A binder for this site on the single-stranded DNA-binding protein of Bifidobacterium faced a problem of mixed chemistry. The surface was made largely of β-strands, where hydrophobic side chains lay beside charged ones and exposed backbone. A helical minibinder of 64 residues had to cover the greasy parts without stranding the polar groups.

Target sequence: MTQQGTVIITGFVGSEPSSFGREGGAMACSFRLGCTGRFFDARQGEWKDRPTVWVTVKAFRGLAANILMSVHKGDPVMVVGSLGMEEWTKDGAKRNSLVVQATDVGHDLTRGTSVFTKTPTGSPADDPRVQDGGDRHARGGEPDPVDAGIDDGYSVGGM

Starting binder: QAESAEELEAFLFNPKVLAKFTEEEKEQVEFIFRLYYKNGGSEGYQAALQALQFLKERAQERQQ

Predicted structure:
Amino acid sequence: MTQQGTVIITGFVGSEPSSFGREGGAMACSFRLGCTGRFFDARQGEWKDRPTVWVTVKAFRGLAANILMSVHKGDPVMVVGSLGMEEWTKDGAKRNSLVVQATDVGHDLTRGTSVFTKTPTGSPADDPRVQDGGDRHARGGEPDPVDAGIDDGYSVGGM
Amino acid sequence: QAESAEELEAFLFNPKVLAKFTEEEKEQVEFIFRLYYKNGGSEGYQAALQALQFLKERAQERQQ
Repeated sequence: MTQQGTVIITGFVGSEPSSFGREGGAMACSFRLGCTGRFFDARQGEWKDRPTVWVTVKAFRGLAANILMSVHKGDPVMVVGSLGMEEWTKDGAKRNSLVVQATDVGHDLTRGTSVFTKTPTGSPADDPRVQDGGDRHARGGEPDPVDAGIDDGYSVGGM
Repeated sequence: QAESAEELEAFLFNPKVLAKFTEEEKEQVEFIFRLYYKNGGSEGYQAALQALQFLKERAQERQQ
């Protein structure tokens, strides 16, 4: 977890996590996270939903591998990481995407249960807890949504 | 030199600026401010301020 710039967000997974990046680079994955806030409407005495905001979650190395095996479209998750924005172009028009580079991802147990399987720790080279250096590779490509269950126009392969 | 959250809020919630954002961008602005203020507005959320600065720059480009 970083000391500064860290955000914590929760939401539901809107696209099946998929891998990306250059051949031979560190493992990376991404998925779309739909974040729907709620507020109490005192005039009507009820909780209401805010519009859903979509965030692209990116992860690397051991975390990416575990996400690809554990996190699926529709899952409720909590994400901790660094927030940023990406610009991309579609048909000559510029679009903005919120991005979080995750340091932690977990199922949101306020919405259900999950089954945990410990990451094998047979050697230090395979232990994700040993890997804490920065990004060894520049990010290459961005994954497309594998399942087009979200139509927000965002394309990972843009630019 | 960096703009404060208060300066960015004044710019981004100006009705003329908001009118030029897509609905998605309006939702992004509100979401980022909620993240910033939910966490106490500390210096630790500089990434949130940078995201707001990005959206301010997009708005200014559309004034050209």

Nothing was measured in a laboratory: every structure was predicted, and every effect was judged from the computed interface.

At the start, the binder's third helix lay across target Ile9, Cys35, Pro51, Val53, Val55 and Leu98, while its fourth ran along target Leu83, Met85 and Glu87. Each design was compared with the best so far, called the working design. Residues below belong to the binder unless marked as the target's.

The first design changed glutamate 27 to alanine, glutamate 30 to phenylalanine, alanine 47 to leucine and glutamine 50 to arginine. Glu27 had touched target Pro51, and Ala47 target Gly5 and Leu83; the other two had no steady partner. Predicted affinity increased, and this became the working design. In a shifted pose, Leu47 met target Leu83 and Gly84, while Arg50 lay on target Met85 and formed a salt bridge with target Glu87. These gains plausibly outweighed polar contacts lost at target Arg95 and Asn96, though no substitution was isolated.

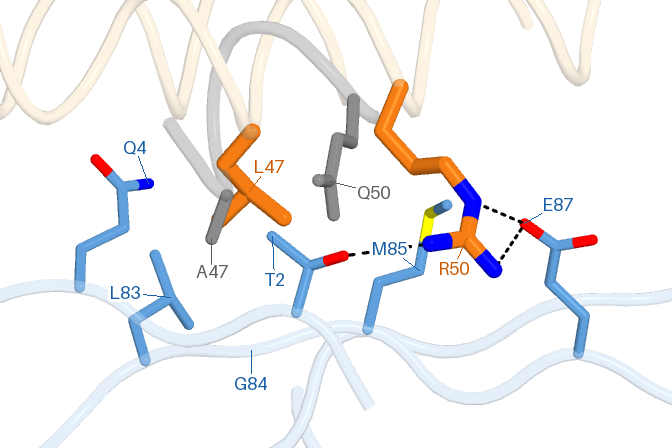
Alanine 47 to leucine and glutamine 50 to arginine near target Leu83, Met85 and Glu87, with the old binder laid onto the new pose, old side chains gray, new ones orange and target residues blue. Dashes in these pictures mark polar contacts in a single prediction; the description keeps to bonds found in a majority of the models.

Next came glutamine 28 to arginine, isoleucine 32 to phenylalanine, arginine 34 to histidine and glutamate 61 to aspartate. The originals had contacted target Asn96 (by hydrogen bond), Leu98, Arg50 and Lys94, respectively. The design ranked far worse. With no reliable placement of the binder, crowding by Phe32 was only one possible cause.

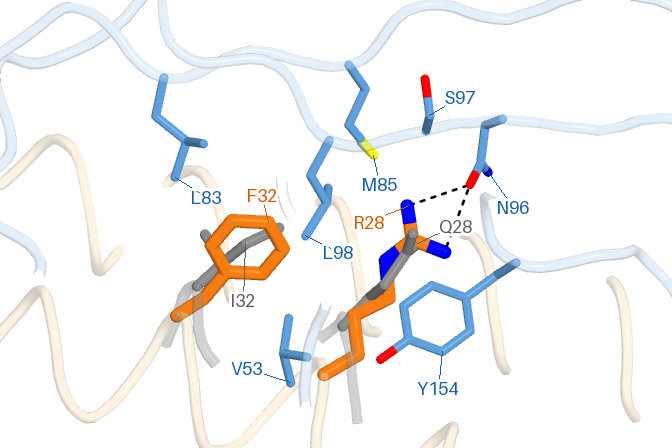
Glutamine 28 to arginine and isoleucine 32 to phenylalanine near target Asn96 and Leu98.

Valine 17 to glutamate, away from the interface, was paired with isoleucine 32 to valine, where Ile32 had rested on target Leu98. The predicted effect was positive, and both were kept. Val32 preserved that contact with one carbon fewer, while Glu17 found no partner, so the contacts did not explain the gain.

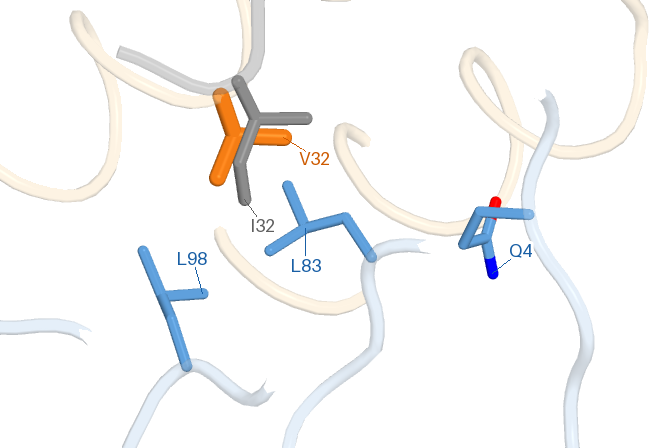
Isoleucine 32 to valine beside target Leu83 and Leu98.

Another design combined arginine 34 to alanine, leucine 35 to phenylalanine and asparagine 39 to serine. Arg34 had leaned on target Arg50, Leu35 had covered target Val7 and Ile9, and Asn39 had grazed the same strand. Predicted affinity was much lower. Phe35 kept both partners, but Ala34 and Ser39 reached nothing steadily. Removing a repulsion between like charges may not have repaid the lost packing.

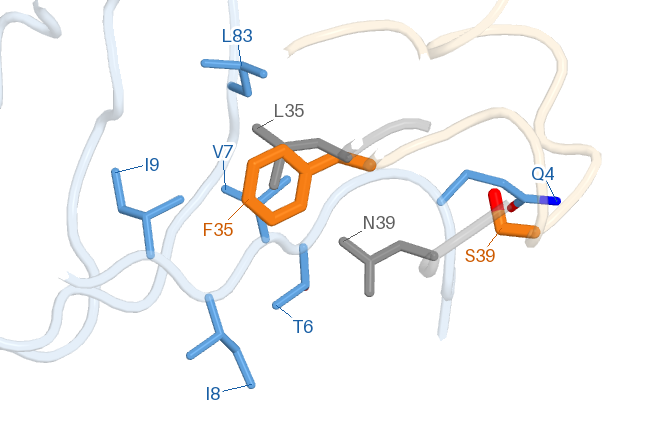
Leucine 35 to phenylalanine and asparagine 39 to serine near target Thr6, Val7, Ile8 and Ile9.

Glutamate 43, which touched target Gln4, then became tyrosine, and leucine 55, which lacked a steady contact, became phenylalanine. Predicted affinity was essentially unchanged, so the working design stayed. Yet Tyr43 covered target Gln4 and Gly5 and hydrogen-bonded to the backbone of target Leu83, and Phe55 reached target Asn96. Extra contacts did not guarantee a better rank.

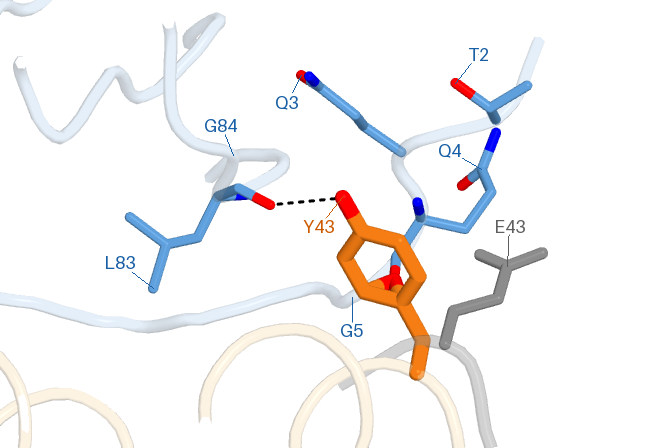
Glutamate 43 to tyrosine near target Gln4, Gly5 and Leu83.

Glutamine 28 to methionine, glutamine 46 to arginine, leucine 47 to threonine and glutamate 61 to alanine followed. Gln28 had bonded to target Asn96, Leu47 had covered target Leu83 and Gly84, and Glu61 had touched target Lys94; Gln46 was free. The predicted effect was strongly negative. The binder's position became uncertain, perhaps because a hydrogen-bonding amide and a hydrophobic side chain went together.

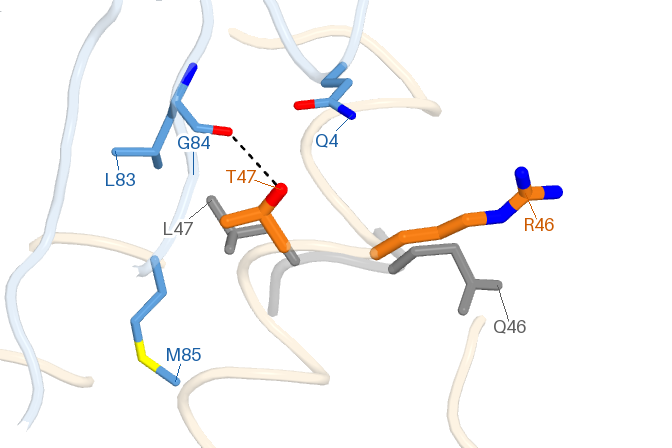
Leucine 47 to threonine and glutamine 46 to arginine near target Leu83, Gly84 and Met85.

Valine 32 to methionine was tried with arginine 50 to asparagine, altering the residues on target Leu98 and on target Met85 and Glu87. Predicted affinity decreased sharply. Met32 still reached its partner, but Asn50 merely brushed target Gln3. A short, neutral amide could not replace the salt bridge, a likely source of the decline.

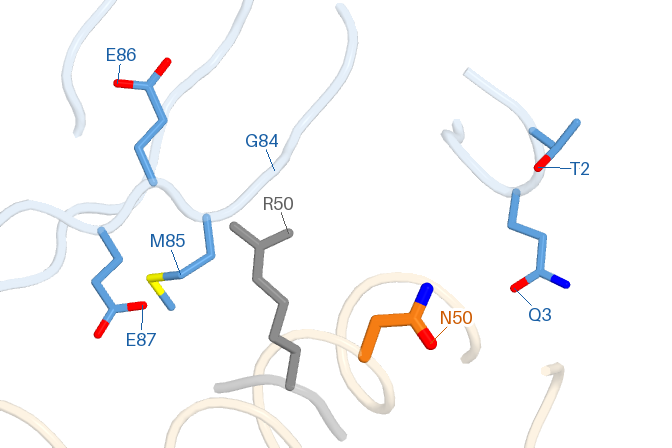
Arginine 50 to asparagine near target Gln3, Met85 and Glu87.

Alanine 19 to glycine, outside the interface, accompanied glutamate 43 to tyrosine, beside target Gln4. This design ranked worse. Tyr43 made the same contacts as before, so suspicion fell on Gly19, since glycine tends to destabilize helices.

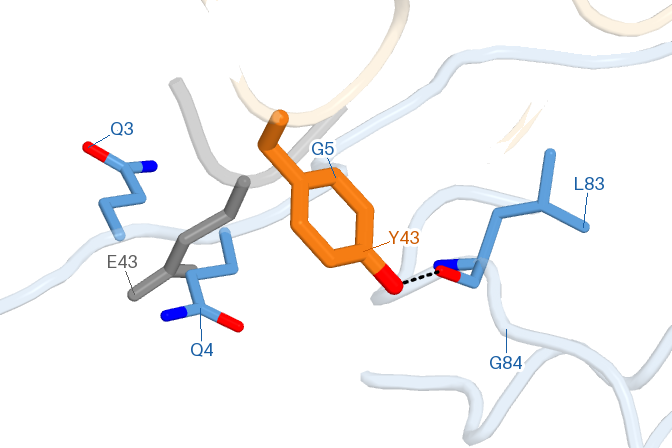
Glutamate 43 to tyrosine beside target Gln4, Gly5 and Leu83.

The next substitutions were alanine 27 to valine, arginine 34 to tyrosine, phenylalanine 54 to methionine and glutamate 57 to isoleucine. Ala27 and Arg34 had touched target Pro51 and Arg50, Phe54 had spanned target Glu87, Lys94, Arg95 and Asn96, and Glu57 had paired with target Lys94. Predicted affinity fell steeply. No dependable complex emerged, possibly because both a broad ring and a salt bridge were missing.

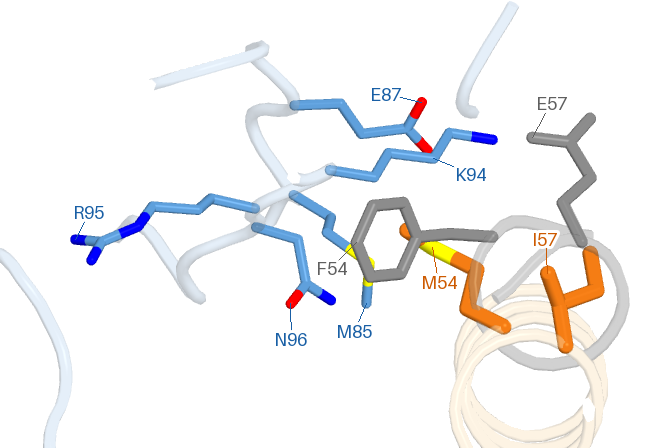
Phenylalanine 54 to methionine and glutamate 57 to isoleucine near target Glu87, Lys94 and Asn96.

Glutamate 43 to glutamine, alanine 51 to tyrosine and phenylalanine 54 to threonine altered a contact with target Gln4, a faint one with target Met85, and the ring beside target Lys94. The result ranked far worse. Its pose was unresolved; threonine may have been too small for the ring's place, or tyrosine too large for alanine's.

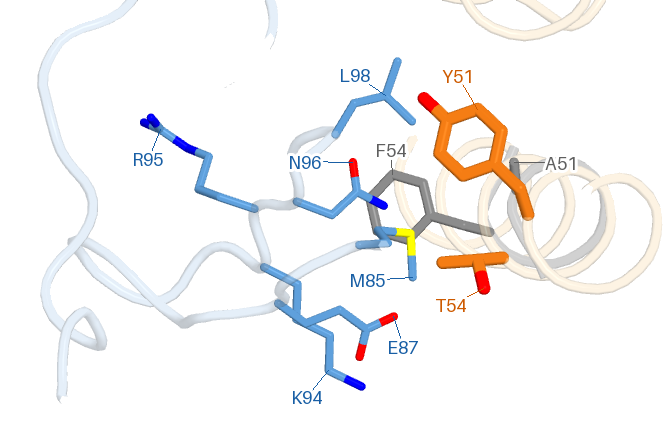
Phenylalanine 54 to threonine and alanine 51 to tyrosine near target Met85, Lys94 and Asn96.

One design carried alanine 27 to tryptophan, leucine 35 to isoleucine, glutamate 43 to serine and phenylalanine 54 to arginine. The old residues had met target Pro51, the Val7 and Ile9 pair, Gln4 and the Lys94 region, respectively. Predicted affinity was far lower. No placement could be trusted, and removal of the Phe54 ring was again one suspect among several.

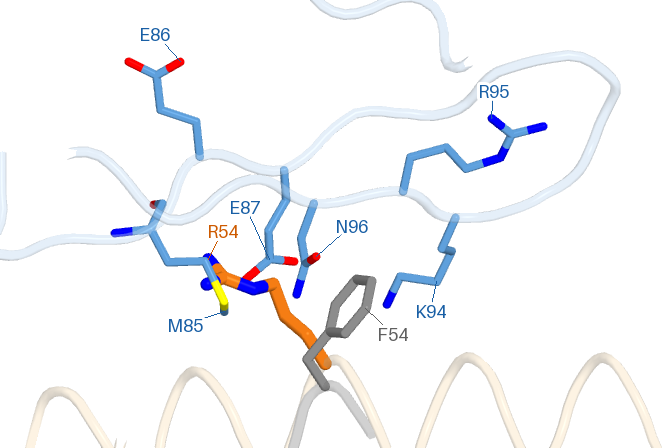
Phenylalanine 54 to arginine near target Glu87, Lys94 and Arg95, with the variant laid onto the earlier design's pose.

Arginine 50 to serine and phenylalanine 54 to glutamine replaced the two residues in contact with target Glu87. The predicted effect was large and negative. The model could not settle on a pose, suggesting that at least one of these large side chains anchored the fourth helix.

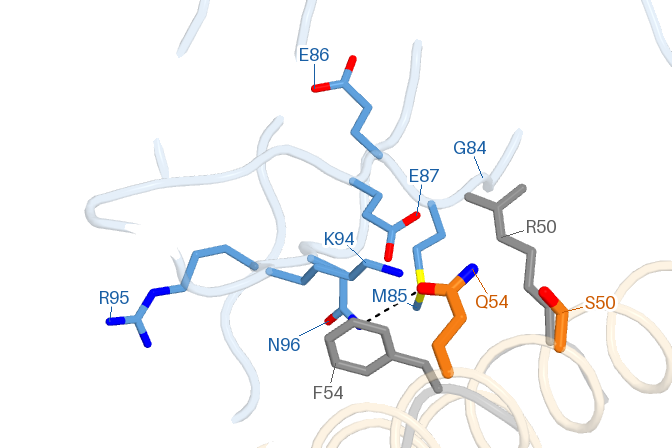
Phenylalanine 54 to glutamine and arginine 50 to serine near target Met85, Glu87 and Lys94.

Asparagine 39 to leucine, glycine 44 to histidine and arginine 50 to aspartate came next. Asn39 had skimmed target Thr6 to Ile8, Gly44 had no steady partner, and Arg50 had paired with target Glu87. Predicted affinity decreased greatly. Leu39 and His44 made only glancing contacts, and Asp50 hydrogen-bonded to target Thr2. Trading the salt bridge for an acid near another acid probably contributed.

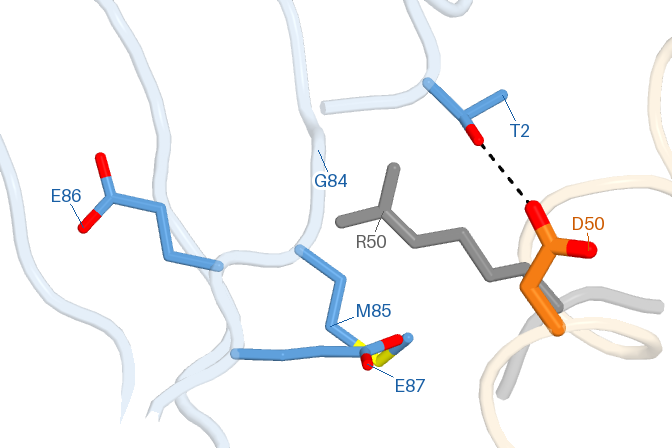
Arginine 50 to aspartate near target Thr2, Met85 and Glu87.

Phenylalanine 31 to leucine joined arginine 34 to serine and glutamate 43 to tyrosine. Phe31 had covered target Cys35, Val53, Val55 and Leu98, while the others touched target Arg50 and Gln4. The design ranked much worse. Tyr43 made its backbone bond, but Ser34 lost contact and Leu31 reached only target Cys35 and Val53, suggesting that leucine underfilled this hydrophobic patch.

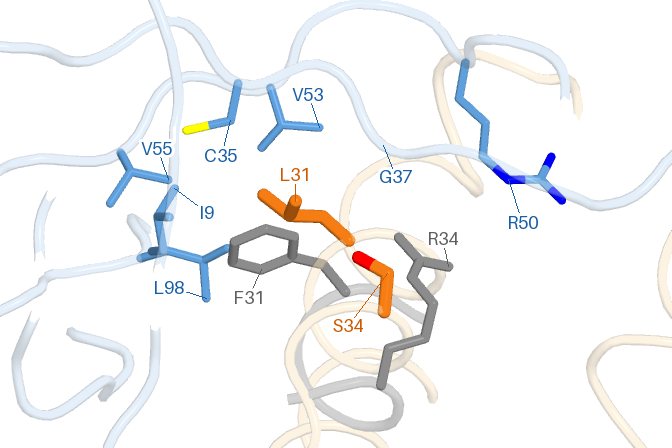
Phenylalanine 31 to leucine and arginine 34 to serine near target Cys35, Arg50, Val53, Val55 and Leu98.

Glutamate 23 to glutamine and alanine 27 to arginine both concerned target Pro51, which Glu23 had grazed and Ala27 had rested on. Predicted affinity dropped sharply. The pose was uncertain, so the added positive charge near target Arg50 was only a tentative explanation.

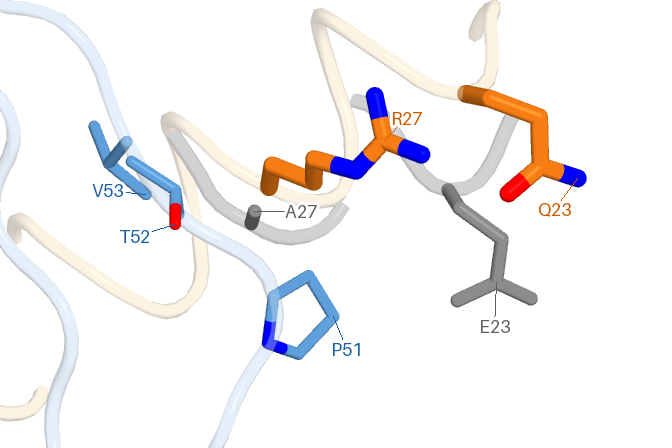
Alanine 27 to arginine and glutamate 23 to glutamine near target Pro51, Thr52 and Val53.

Glycine 41 to serine, in a loop, was combined with glutamate 43 to tyrosine and leucine 55 to phenylalanine. Only Glu43 had a steady partner, target Gln4. Predicted affinity was higher, and all three entered the working design. Tyr43 and Phe55 repeated their earlier contacts. Because that pair alone had been neutral, Ser41 made the difference here despite having no steady contact, perhaps by restraining the loop.

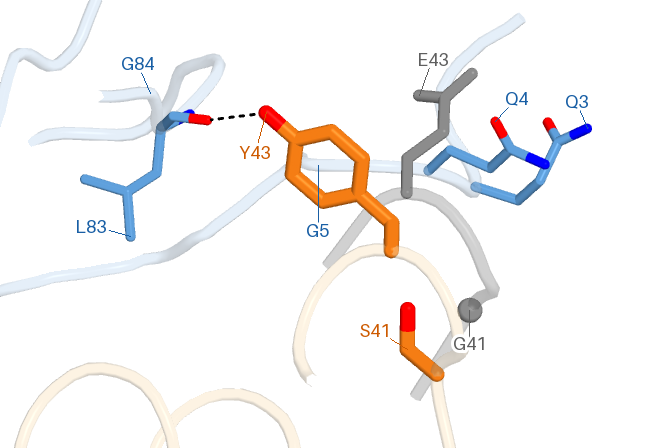
Glutamate 43 to tyrosine and glycine 41 to serine near target Gln4, Gly5 and Leu83.

Alanine 27 to valine, phenylalanine 31 to methionine, arginine 50 to valine and phenylalanine 54 to leucine followed. These positions had contacted target Pro51, the patch around Val53, Met85 with Glu87, and the Lys94 region, respectively. The predicted effect was heavily negative. No convincing pose remained, plausibly because aliphatic side chains could not stand in for two rings and a charge.

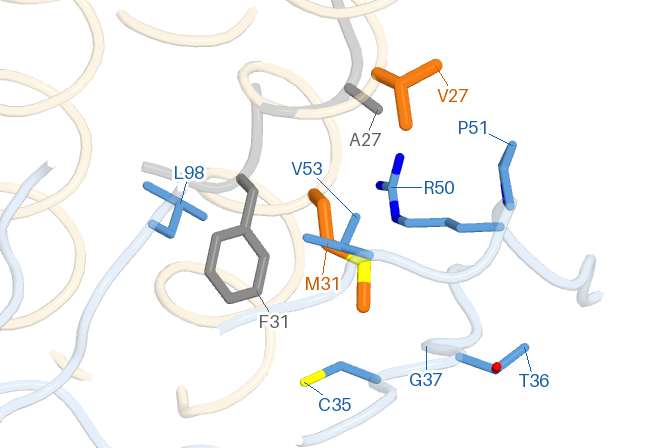
Phenylalanine 31 to methionine and alanine 27 to valine near target Cys35, Pro51, Val53 and Leu98.

Glutamine 1 to histidine and glycine 44 to leucine, neither at a steady contact, came with alanine 51 to valine, on target Met85. This ranked better and became the working design. The pose shifted and Tyr36 let go of target Gly5 and Val7, but Leu44 covered both, along with target Leu83. Val51 kept its partner and His1 had none. The new hydrophobic packing was a likely, though unisolated, cause.

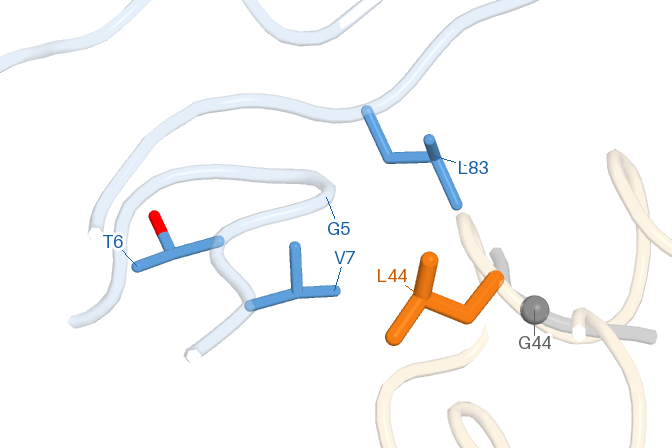
Glycine 44 to leucine near target Gly5, Val7 and Leu83.

Phenylalanine 31 to valine and leucine 47 to tyrosine changed the residues on the target's Val53 patch and on target Leu83 and Gly84. Predicted affinity was much lower. The binder had no well-defined position; valine may have left a gap, or tyrosine may have crowded the strand.

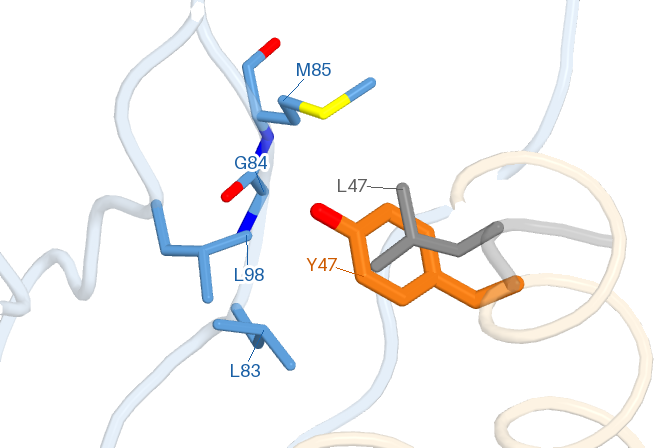
Leucine 47 to tyrosine near target Leu83, Gly84 and Met85.

The best design overall was therefore the one that introduced His1, Leu44 and Val51. It ranked far better than the start, with a confidently predicted interface.

Final binder: HAESAEELEAFLFNPKELAKFTEEEKAQVFFVFRLYYKNGSSYLYQLALRVLQFFKERAQERQQ

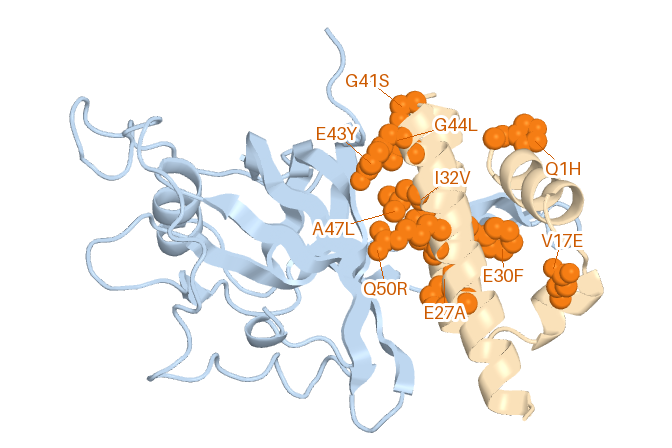
The whole final complex, with the target pale blue, the binder pale orange and side chains that differ from the start as orange spheres.

The predictions favored two aromatic anchors: Phe31 on target Cys35, Val53, Val55 and Leu98, and Phe54 across target Met85, Glu87 and Lys94 to Asn96. They also favored a long, positive side chain at binder position 50 for target Glu87. Around these, aliphatic residues suited the hydrophobic strands: Val32, Leu35, Leu44, Leu47 and Val51. Polar links came from Gln28 to target Asn96, Glu57 to target Lys94 and Tyr43 to the target backbone, with Ser41 helping in the loop. The substitutions to avoid, with the caution that all were tested in combination, were those that replaced either phenylalanine anchor or the binder's Arg50, enlarged Ala27 or Val32, or removed Arg34, despite its like-charged neighbour on the target.